Biochemist: The target is a type IV toxin-antitoxin system AbiEi family antitoxin from Pseudomonadota: MLQELERREWCESQGAGRTKRRRLVQPGKLLDEWAEHWRQRDVNRSRWYTFVEHPRLLIDRLSELVKESGVDFPWAFTGAAAANIYAPLLPHVDSAEIIVPPGYATILGTTLNMKPAPKGSNVTIVERGGASLQFRECSPLHSPYFASPYIQYLDLLDGRGRNKELAIHLRERLEQKWVTA

The starting minibinder is: ERERERERLLRRADEILEEKFREFERRGNRDLANFLRVLRYFIRTHPDDFPDEFIEFIIEALERL

Predicted complex (target, then binder):
Amino acid sequence: MLQELERREWCESQGAGRTKRRRLVQPGKLLDEWAEHWRQRDVNRSRWYTFVEHPRLLIDRLSELVKESGVDFPWAFTGAAAANIYAPLLPHVDSAEIIVPPGYATILGTTLNMKPAPKGSNVTIVERGGASLQFRECSPLHSPYFASPYIQYLDLLDGRGRNKELAIHLRERLEQKWVTA
Amino acid sequence: ERERERERLLRRADEILEEKFREFERRGNRDLANFLRVLRYFIRTHPDDFPDEFIEFIIEALERL
């Protein structure tokens, strides 16, 4: 019975330790530890530019372009633009990150008629496998795919721009969802 | 020898993560179950990104539940 009480307490409070009731591991600590190892990896990133009439229209424009192009490989938004849609904090985000499978960044960039842009980019394409593309979530408005919010959170921990503020905000929303009422 | 031990750690982590996310699914905690499912899948597809101490941390944490 003690283990059942520890499991139930861990599920319901998140803050209660599960060790003999005093060393329970919280899901937040698992995510923190994962973040320590996430930030230590280099990822294959390429920077692109696409014209939009207004920066706040970038995600909608990219969603239209991907839908019209008919790409048949998995993809997902991540980073600040995705996180701000998932858990709104900023009035707008003027750049986007897109995850594609290894080897597909140039294919996506050229298919969408974007220009490589080492400076002045508004789209970053990241080649990545694993859970980022397996557990995608669909936007209700334009049916673009978003990476799991946990991957969005980890991607925000790069110290750039307003990403720290977005990460804190997204983390609070995720932790609220872990607590069962 | 050391590689065999790491393989055992990875197998154990995979098993306990699955056990726990199914448990949370059954209790209706879908969001926490999804977190564990994403972590498990990432370990399966990118095991070299997870050092032994993190794998041991995961196992110890979940076994106490």
């Amino acid at each position: 019975m003690l283990q059942e009480l520890e499991r139930r307490e861990w599920c319901e409070s998140q803050g209660a330790g599960r060790t003999k009731r005093r060393r329970l591991v919280q899901p937040g600590k698992l995510l923190d530890e994962w973040a320590e190892h996430w930030r230590q990896r280099d990822v294959n990133r390429s920077r692109w530019y696409t014209f939009v009439e207004h920066p706040r229209l970038l995600i909608d424009r990219l969603s239209e372009l991907v839908k019209e192009s008919g790409v048949d490989f998995p993809w997902a938004f991540t980073g600040a633009a995705a996180a701000n849609i998932y858990a709104p904090l900023l009035p707008h985000v003027d750049s986007a990150e897109i995850i594609v499978p290894p080897g597909y960044a140039t294919i996506l960039g050229t298919t969408l008629n974007m220009k490589p842009a080492p400076k002045g980019s508004n789209v970053t394409i990241v080649e990545r496998g694993g859970a980022s593309l397996q557990f995608r979530e669909c936007s209700p408005l334009h049916s673009p795919y978003f990476a799991s919010p946990y991957i969005q959170y980890l991607d925000l921990l790069d110290g750039r721009g307003r990403n720290k503020e977005l990460a804190i905000h997204l983390r609070e929303r995720l932790e609220q969802k872990w607590v069962t009422a | 020898e050391r590689e065999r031990e790491r393989e055992r750690l990875l197998r154990r982590a995979d098993e306990i993560l699955e056990e726990k996310f199914r448990e949370f699914e059954r209790r209706g905690n879908r969001d926490l179950a999804n977190f564990l499912r994403v972590l498990r899948y990432f370990i399966r597809t990118h095991p070299d990104d997870f050092p032994d101490e993190f794998i041991e941390f995961i196992i110890e944490a979940l076994e106490r539940l």

Structural biologist: Nothing here is measured; all structures and effects on binding are computed predictions.

Biochemist: Binder Phe24 rests against target Trp10 and binder Leu39 against target Trp34, while binder Glu63 has no lasting contact. What is your best estimate: does F24W+L39Y+E63M strengthen, weaken or preserve binding?

Structural biologist: It weakens it, by this prediction, so the starting design stays. The binder shifts: its Trp24 meets target Leu24 and Thr180, and its Tyr39 hydrogen-bonds to the backbone of target Leu30. The larger rings may not fit the original arrangement.

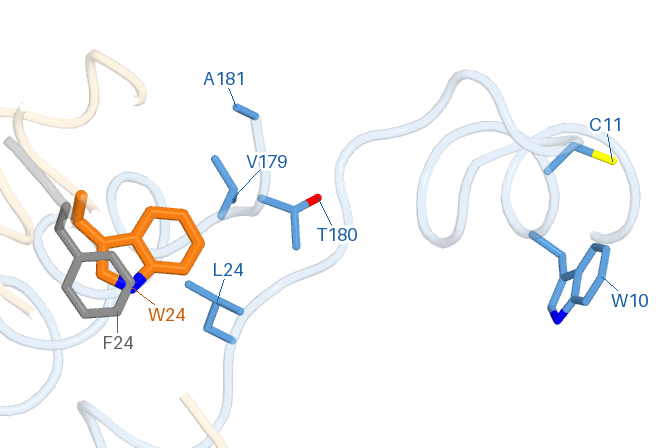
F24W, with the old side chain gray, the new one orange, and target residues including Trp10, Leu24 and Thr180 blue. Here and below, any dashes link polar atoms that lie close in one sampled model; only those that persist from model to model count as bonds in the text.

Biochemist: Glu60, in the binder's third helix, has no steady partner on the target. Does E60R leave affinity intact?

Structural biologist: Yes, predicted affinity is about the same, and the mutation is not kept. The arginine finds no steady partner either, which probably explains why reversing the charge matters little.

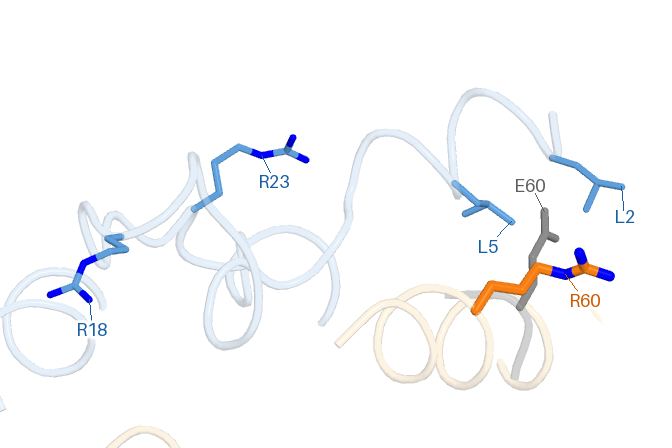
E60R with target Leu2, Leu5, Arg18 and Arg23.

Biochemist: Binder Phe24 touches target Trp10, binder Leu39 touches target Trp34, and binder Phe42 lies against target Trp34, Trp38 and Ala131. Which way does affinity move with F24D+L39K+F42Y?

Structural biologist: Sharply downward, in the prediction. The binder cannot be placed reliably, so its new contacts are unknown. Putting charges against two tryptophans is a plausible cause, although no mutation is isolated.

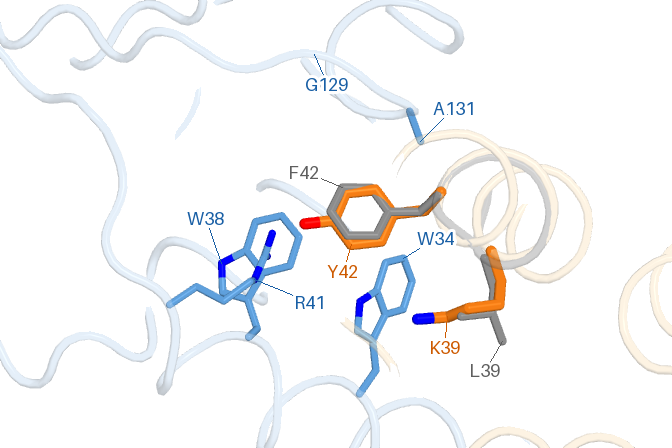
F42Y and L39K laid onto the earlier design's pose, with target Trp34, Trp38 and Ala131.

Biochemist: Arg27, in the binder's first helix, makes no stable target contact. Does the R27E variant retain, exceed or fall short of the starting design's binding?

Structural biologist: It is predicted to exceed it, and becomes the best design so far. Binder Glu27 forms a salt bridge with target Arg23, which also settles against binder Phe24 and Leu32. Replacing a positive charge with a negative one likely helps draw that arginine in.

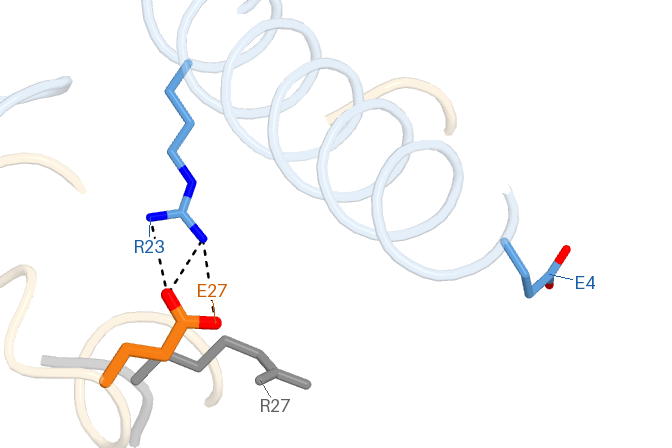
R27E with target Glu4 and Arg23.

Biochemist: With R27E carried forward, Phe35 in the binder's second helix nestles among target Pro27, Leu30, Leu31, Trp34 and Tyr150. Does F35L make the binder less sticky?

Structural biologist: No, it is modelled as about equally sticky, and the phenylalanine stays. Leucine loses target Leu30 and Leu31, keeps the others and adds Trp178. A smaller hydrophobic side chain apparently suffices in this pocket.

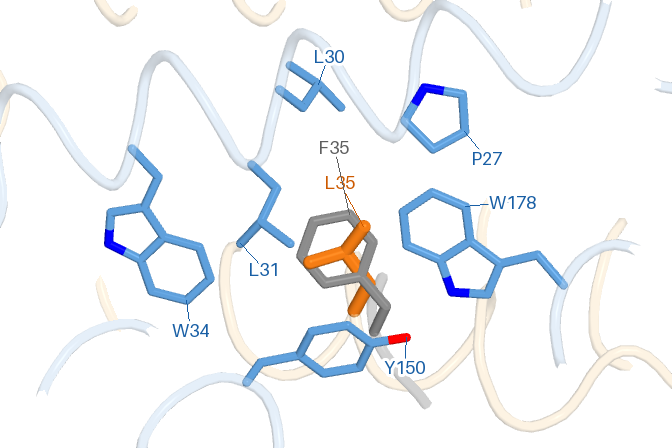
F35L with target Pro27, Leu30, Leu31, Trp34, Tyr150 and Trp178.

Biochemist: Binder Leu32 contacts target Arg23, Pro27 and Trp178. Would the L32I variant bind less well than the best design so far?

Structural biologist: Yes, it is expected to bind far less well. Of those partners, isoleucine retains only Trp178. It is the same size as leucine but branches nearer the backbone, so shape seems to matter here beyond hydrophobicity.

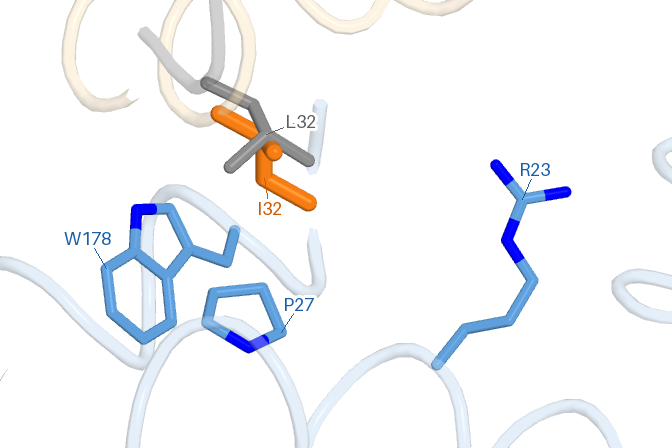
L32I with target Arg23, Pro27 and Trp178.

Biochemist: Further along from binder Leu32, Tyr41 touches target Ala131 and Phe135 and hydrogen-bonds to Gln134. Binder Phe42 meets target Trp34, Trp38, Ala131, Ser132 and Ile151. Would you estimate that L32V+Y41K+F42K strengthens, weakens or preserves binding?

Structural biologist: It greatly weakens predicted binding, and no trustworthy bound arrangement emerges. Two lysines probably suit this largely nonpolar surface poorly, and valine shares isoleucine's early branching.

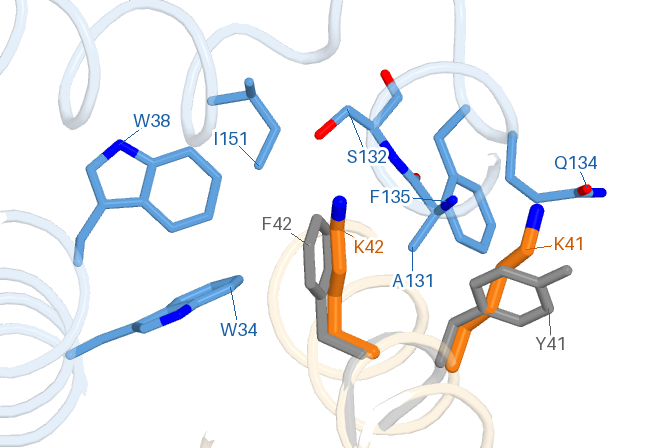
F42K and Y41K laid onto the earlier design's pose, with target Trp34, Trp38, Gln134 and Phe135.

Biochemist: Pro51, in the loop before the binder's third helix, leans on target His37. Is affinity intact after P51I?

Structural biologist: No, computed affinity drops. Isoleucine still touches target His37, so that contact does not explain it. Proline's rigidity may help shape the loop.

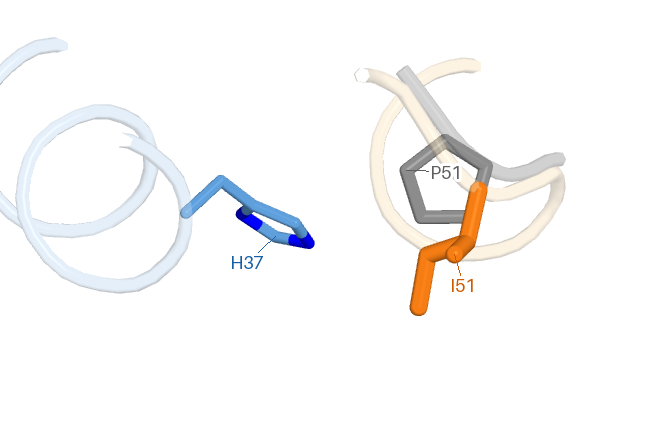
P51I with target His37.

Biochemist: Binder Asn29 hydrogen-bonds to the backbone of target Trp178. Binder Asp31 touches target Lys177 and bonds through its own backbone to target Tyr150, while binder Leu62 contacts target Leu30. Where does affinity go with N29R+D31L+L62M?

Structural biologist: It stays roughly put in the prediction, and the variant is not adopted. Both hydrogen bonds survive. Binder Leu31 adds packing against target Tyr150, Leu174 and Trp178, but binder Met62 only grazes target Leu30. Gains and losses may cancel.

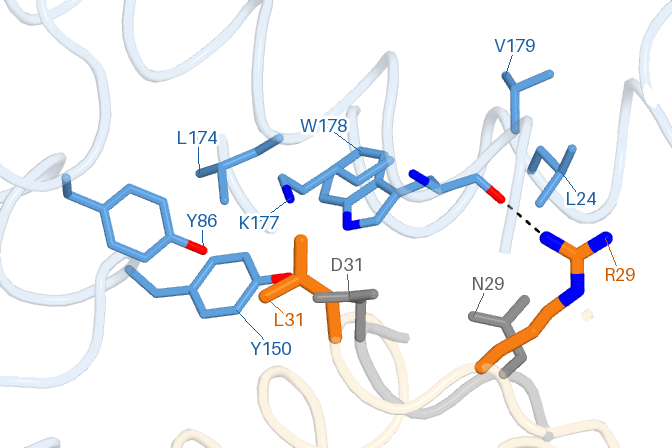
D31L and N29R with target Tyr150, Leu174, Lys177 and Trp178.

Biochemist: Binder Glu27 pairs with target Arg23, and binder Phe35 fills its hydrophobic pocket. Binder Arg64 has a backbone hydrogen bond with target Arg22 and touches target Gln26. Does E27R+F35Y+R64D match, exceed or fall short of the best design so far?

Structural biologist: Its predicted binding falls far short. Binder Arg27 pairs with target Glu9 instead, binder Asp64 touches target Arg23, and binder Tyr35 hydrogen-bonds to the target backbone at Pro27 and Leu31. Undoing R27E probably contributes, and burying a hydroxyl may cost more than those bonds repay.

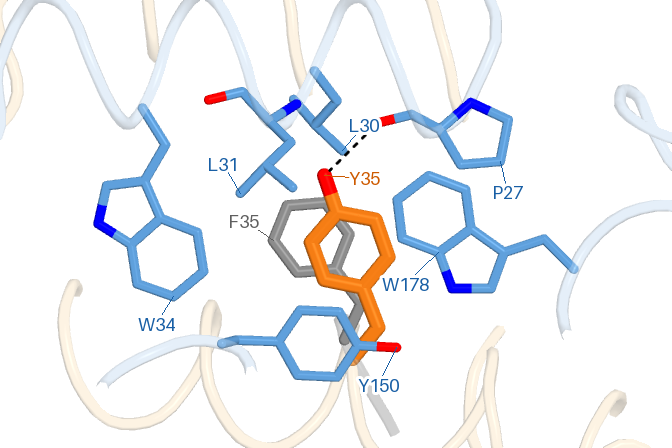
F35Y with target Pro27, Leu31, Trp34 and Tyr150.

Biochemist: Binder Asp49 only brushes target His37 and Arg41, whereas binder Glu27 holds target Arg23 and binder Tyr41 covers target Ala131, Gln134 and Phe135. Is the binder less sticky with E27T+Y41S+D49E?

Structural biologist: Yes, less sticky, as modelled. Binder Glu49 gains a salt bridge to target Arg41, but the one to target Arg23 disappears. Binder Ser41 still hydrogen-bonds to target Gln134 while covering less surface. The new ion pair seemingly cannot offset those losses.

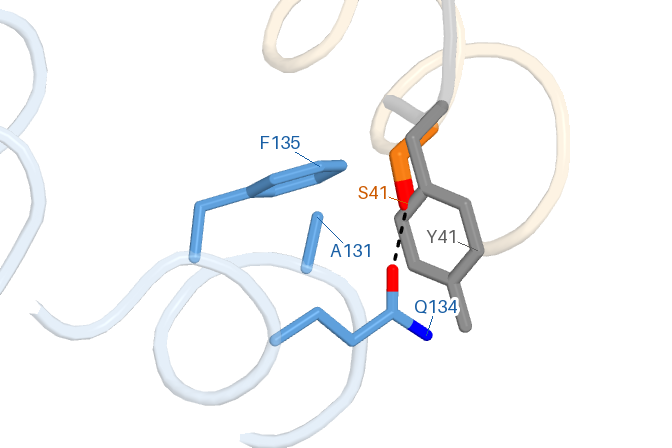
Y41S with target Ala131, Gln134 and Phe135.

Biochemist: Binder Phe24 lies against target Arg23, binder Tyr41 bonds to target Gln134, and binder Phe50 touches target Trp34. Would F24Y+Y41F+F50D bind less well than the best design so far?

Structural biologist: Yes, much less well, according to the prediction. Binder Tyr24 and Asp50 have no steady contacts, and binder Phe41 keeps the packing without the hydrogen bond. The missing hydroxyl or a charge near the target's aromatic patch could be responsible, but the effects cannot be separated.

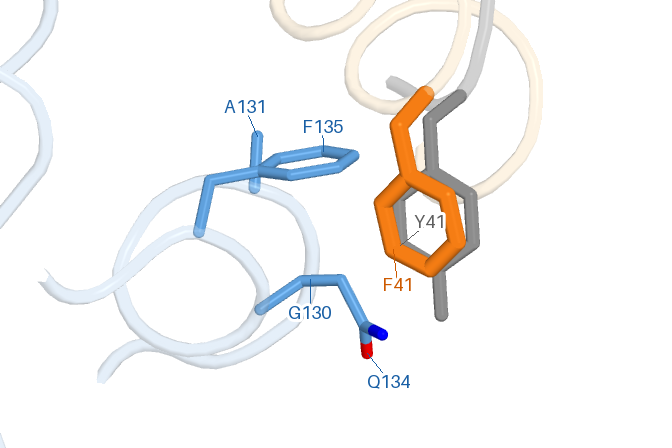
Y41F with target Gly130, Ala131, Gln134 and Phe135.

Biochemist: Take that loop contact between binder Phe50 and target Trp34 alone. Do you expect F50L to strengthen, weaken or preserve binding?

Structural biologist: Binding is predicted to be preserved, and the best design so far stands. Leucine leaves target Trp34 and scarcely reaches His37, suggesting that the ring at binder position 50 is dispensable.

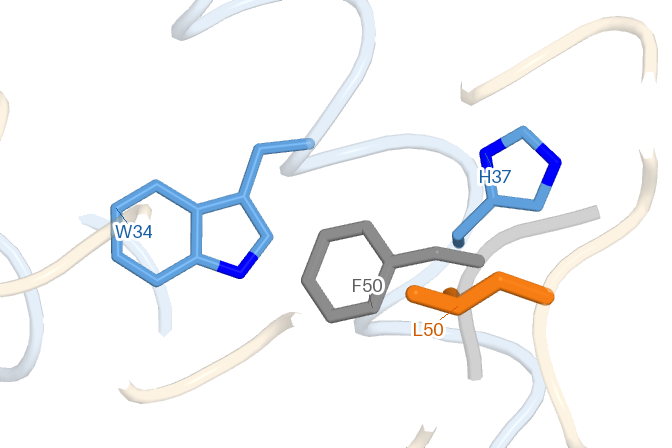
F50L with target Trp34 and His37.

Biochemist: Binder Phe57 spans target Lys29, Leu30 and Glu33, while binder Phe24 and Leu62 touch target Arg23 and Leu30, respectively. Does F24Q+F57M+L62V leave affinity intact?

Structural biologist: No, predicted affinity drops. Binder Gln24 hydrogen-bonds to target Arg23, which loses its salt bridge with binder Glu27. Binder Met57 no longer contacts target Leu30, and binder Val62 hardly does. Either the lost ion pair or the thinner packing could contribute.

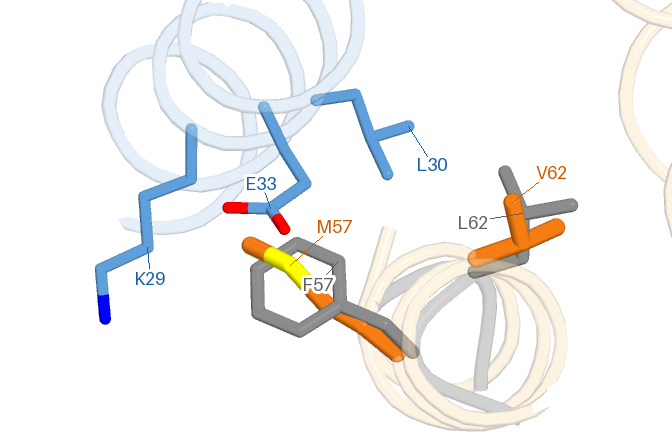
F57M and L62V with target Lys29, Leu30 and Glu33.

Biochemist: Binder Arg64 engages target Arg22 and Gln26 but sits near the like charge of target Lys29. In which direction does R64Y move affinity?

Structural biologist: Downward, as computed. Tyrosine gives up those contacts and merely skims target Arg23, while binder Ala61 and Leu62 lose target Leu30. Arginine may help seat the end of this helix despite the repulsion.

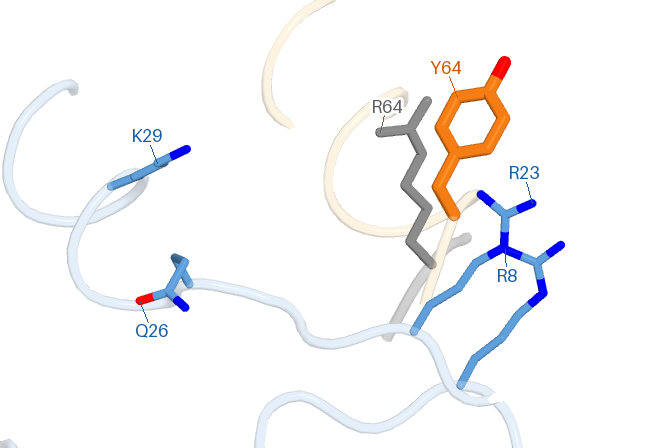
R64Y with target Arg23, Gln26 and Lys29.

Biochemist: Binder Phe42 and Phe50 share target Trp34, with the former also reaching target Trp38, Ala131, Ser132 and Ile151. Binder Phe57 covers target Lys29, Leu30 and Glu33. Does F42Y+F50V+F57N retain, exceed or fall short of the binding of the best design so far?

Structural biologist: It exceeds it in the prediction, and all three mutations are carried forward. Binder Tyr42 keeps both tryptophan contacts and hydrogen-bonds to target His37, which binder Val50 also touches. Binder Asn57 hydrogen-bonds to target Glu33. Matching polar groups at the edge of the hydrophobic patch probably helps, though no single mutation can take the credit.

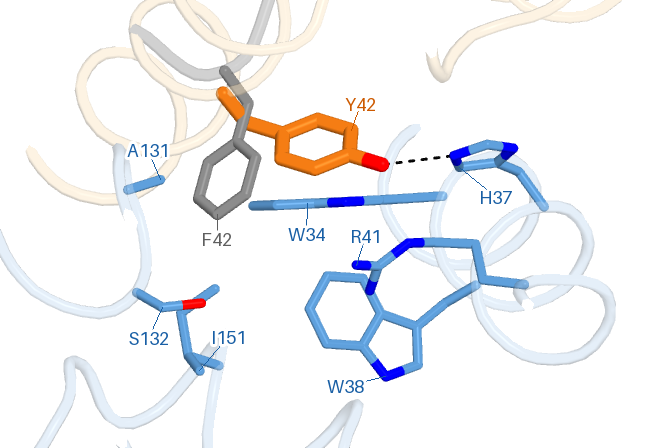
F42Y with target Trp34, His37, Trp38 and Ala131.

Biochemist: In that design, binder Leu36 hardly reaches target Leu30, and binder Leu65 contacts target Arg22, Gln26 and Pro27. Binder Tyr41 covers target Gly130, Ala131 and Phe135 and bonds to Gln134. Does L36M+Y41L+L65A make the binder less sticky?

Structural biologist: Yes, it is expected to be less sticky. Binder Met36 remains peripheral, and Leu41 keeps the packing but loses the hydrogen bond. Binder Ala65 touches target Lys20 in place of the former partners. The missing bond and smaller terminal side chain are both plausible causes.

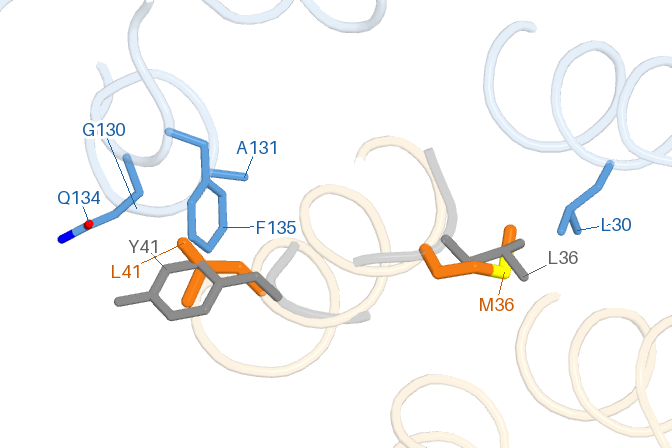
Y41L and L36M with target Leu30, Ala131, Gln134 and Phe135.

Biochemist: Which design comes out best overall?

Structural biologist: The one carrying R27E+F42Y+F50V+F57N, predicted to bind better than the start: ERERERERLLRRADEILEEKFREFEREGNRDLANFLRVLRYYIRTHPDDVPDEFIENIIEALERL

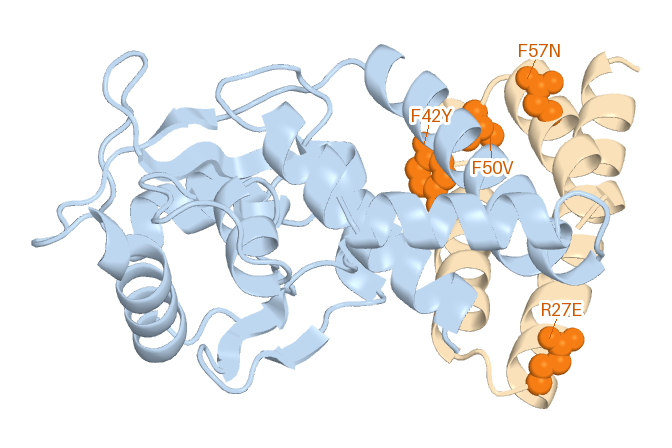
The final complex, with the target pale blue, the binder pale orange and side chains that differ from the start as orange spheres.

Biochemist: What does this target want from a binder?

Structural biologist: The predictions favor a hydrophobic second helix, with binder Leu32, Phe35, Val38 and Leu39 covering the surface around target Pro27, Leu30, Trp34 and Trp178. Binder position 32 prefers leucine's shape, whereas 35 accepts phenylalanine or leucine.

Around that core, they favor tyrosines at binder positions 41 and 42, which combine packing with hydrogen bonds to target Gln134 and His37, along with a nonpolar residue at 50 and asparagine at 57 facing target Glu33. That evidence comes mostly from combined mutations. An acid at binder position 27 suits the target's arginines, pairing first with Arg23 and, in the final design, with Arg22.

The predictions also favor keeping binder Pro51 and Arg64. They argue against early branching at binder position 32 and, less certainly because other mutations accompany them, against charges at 24, 39, 41, 42 or 50 and tyrosine at 35 or 39.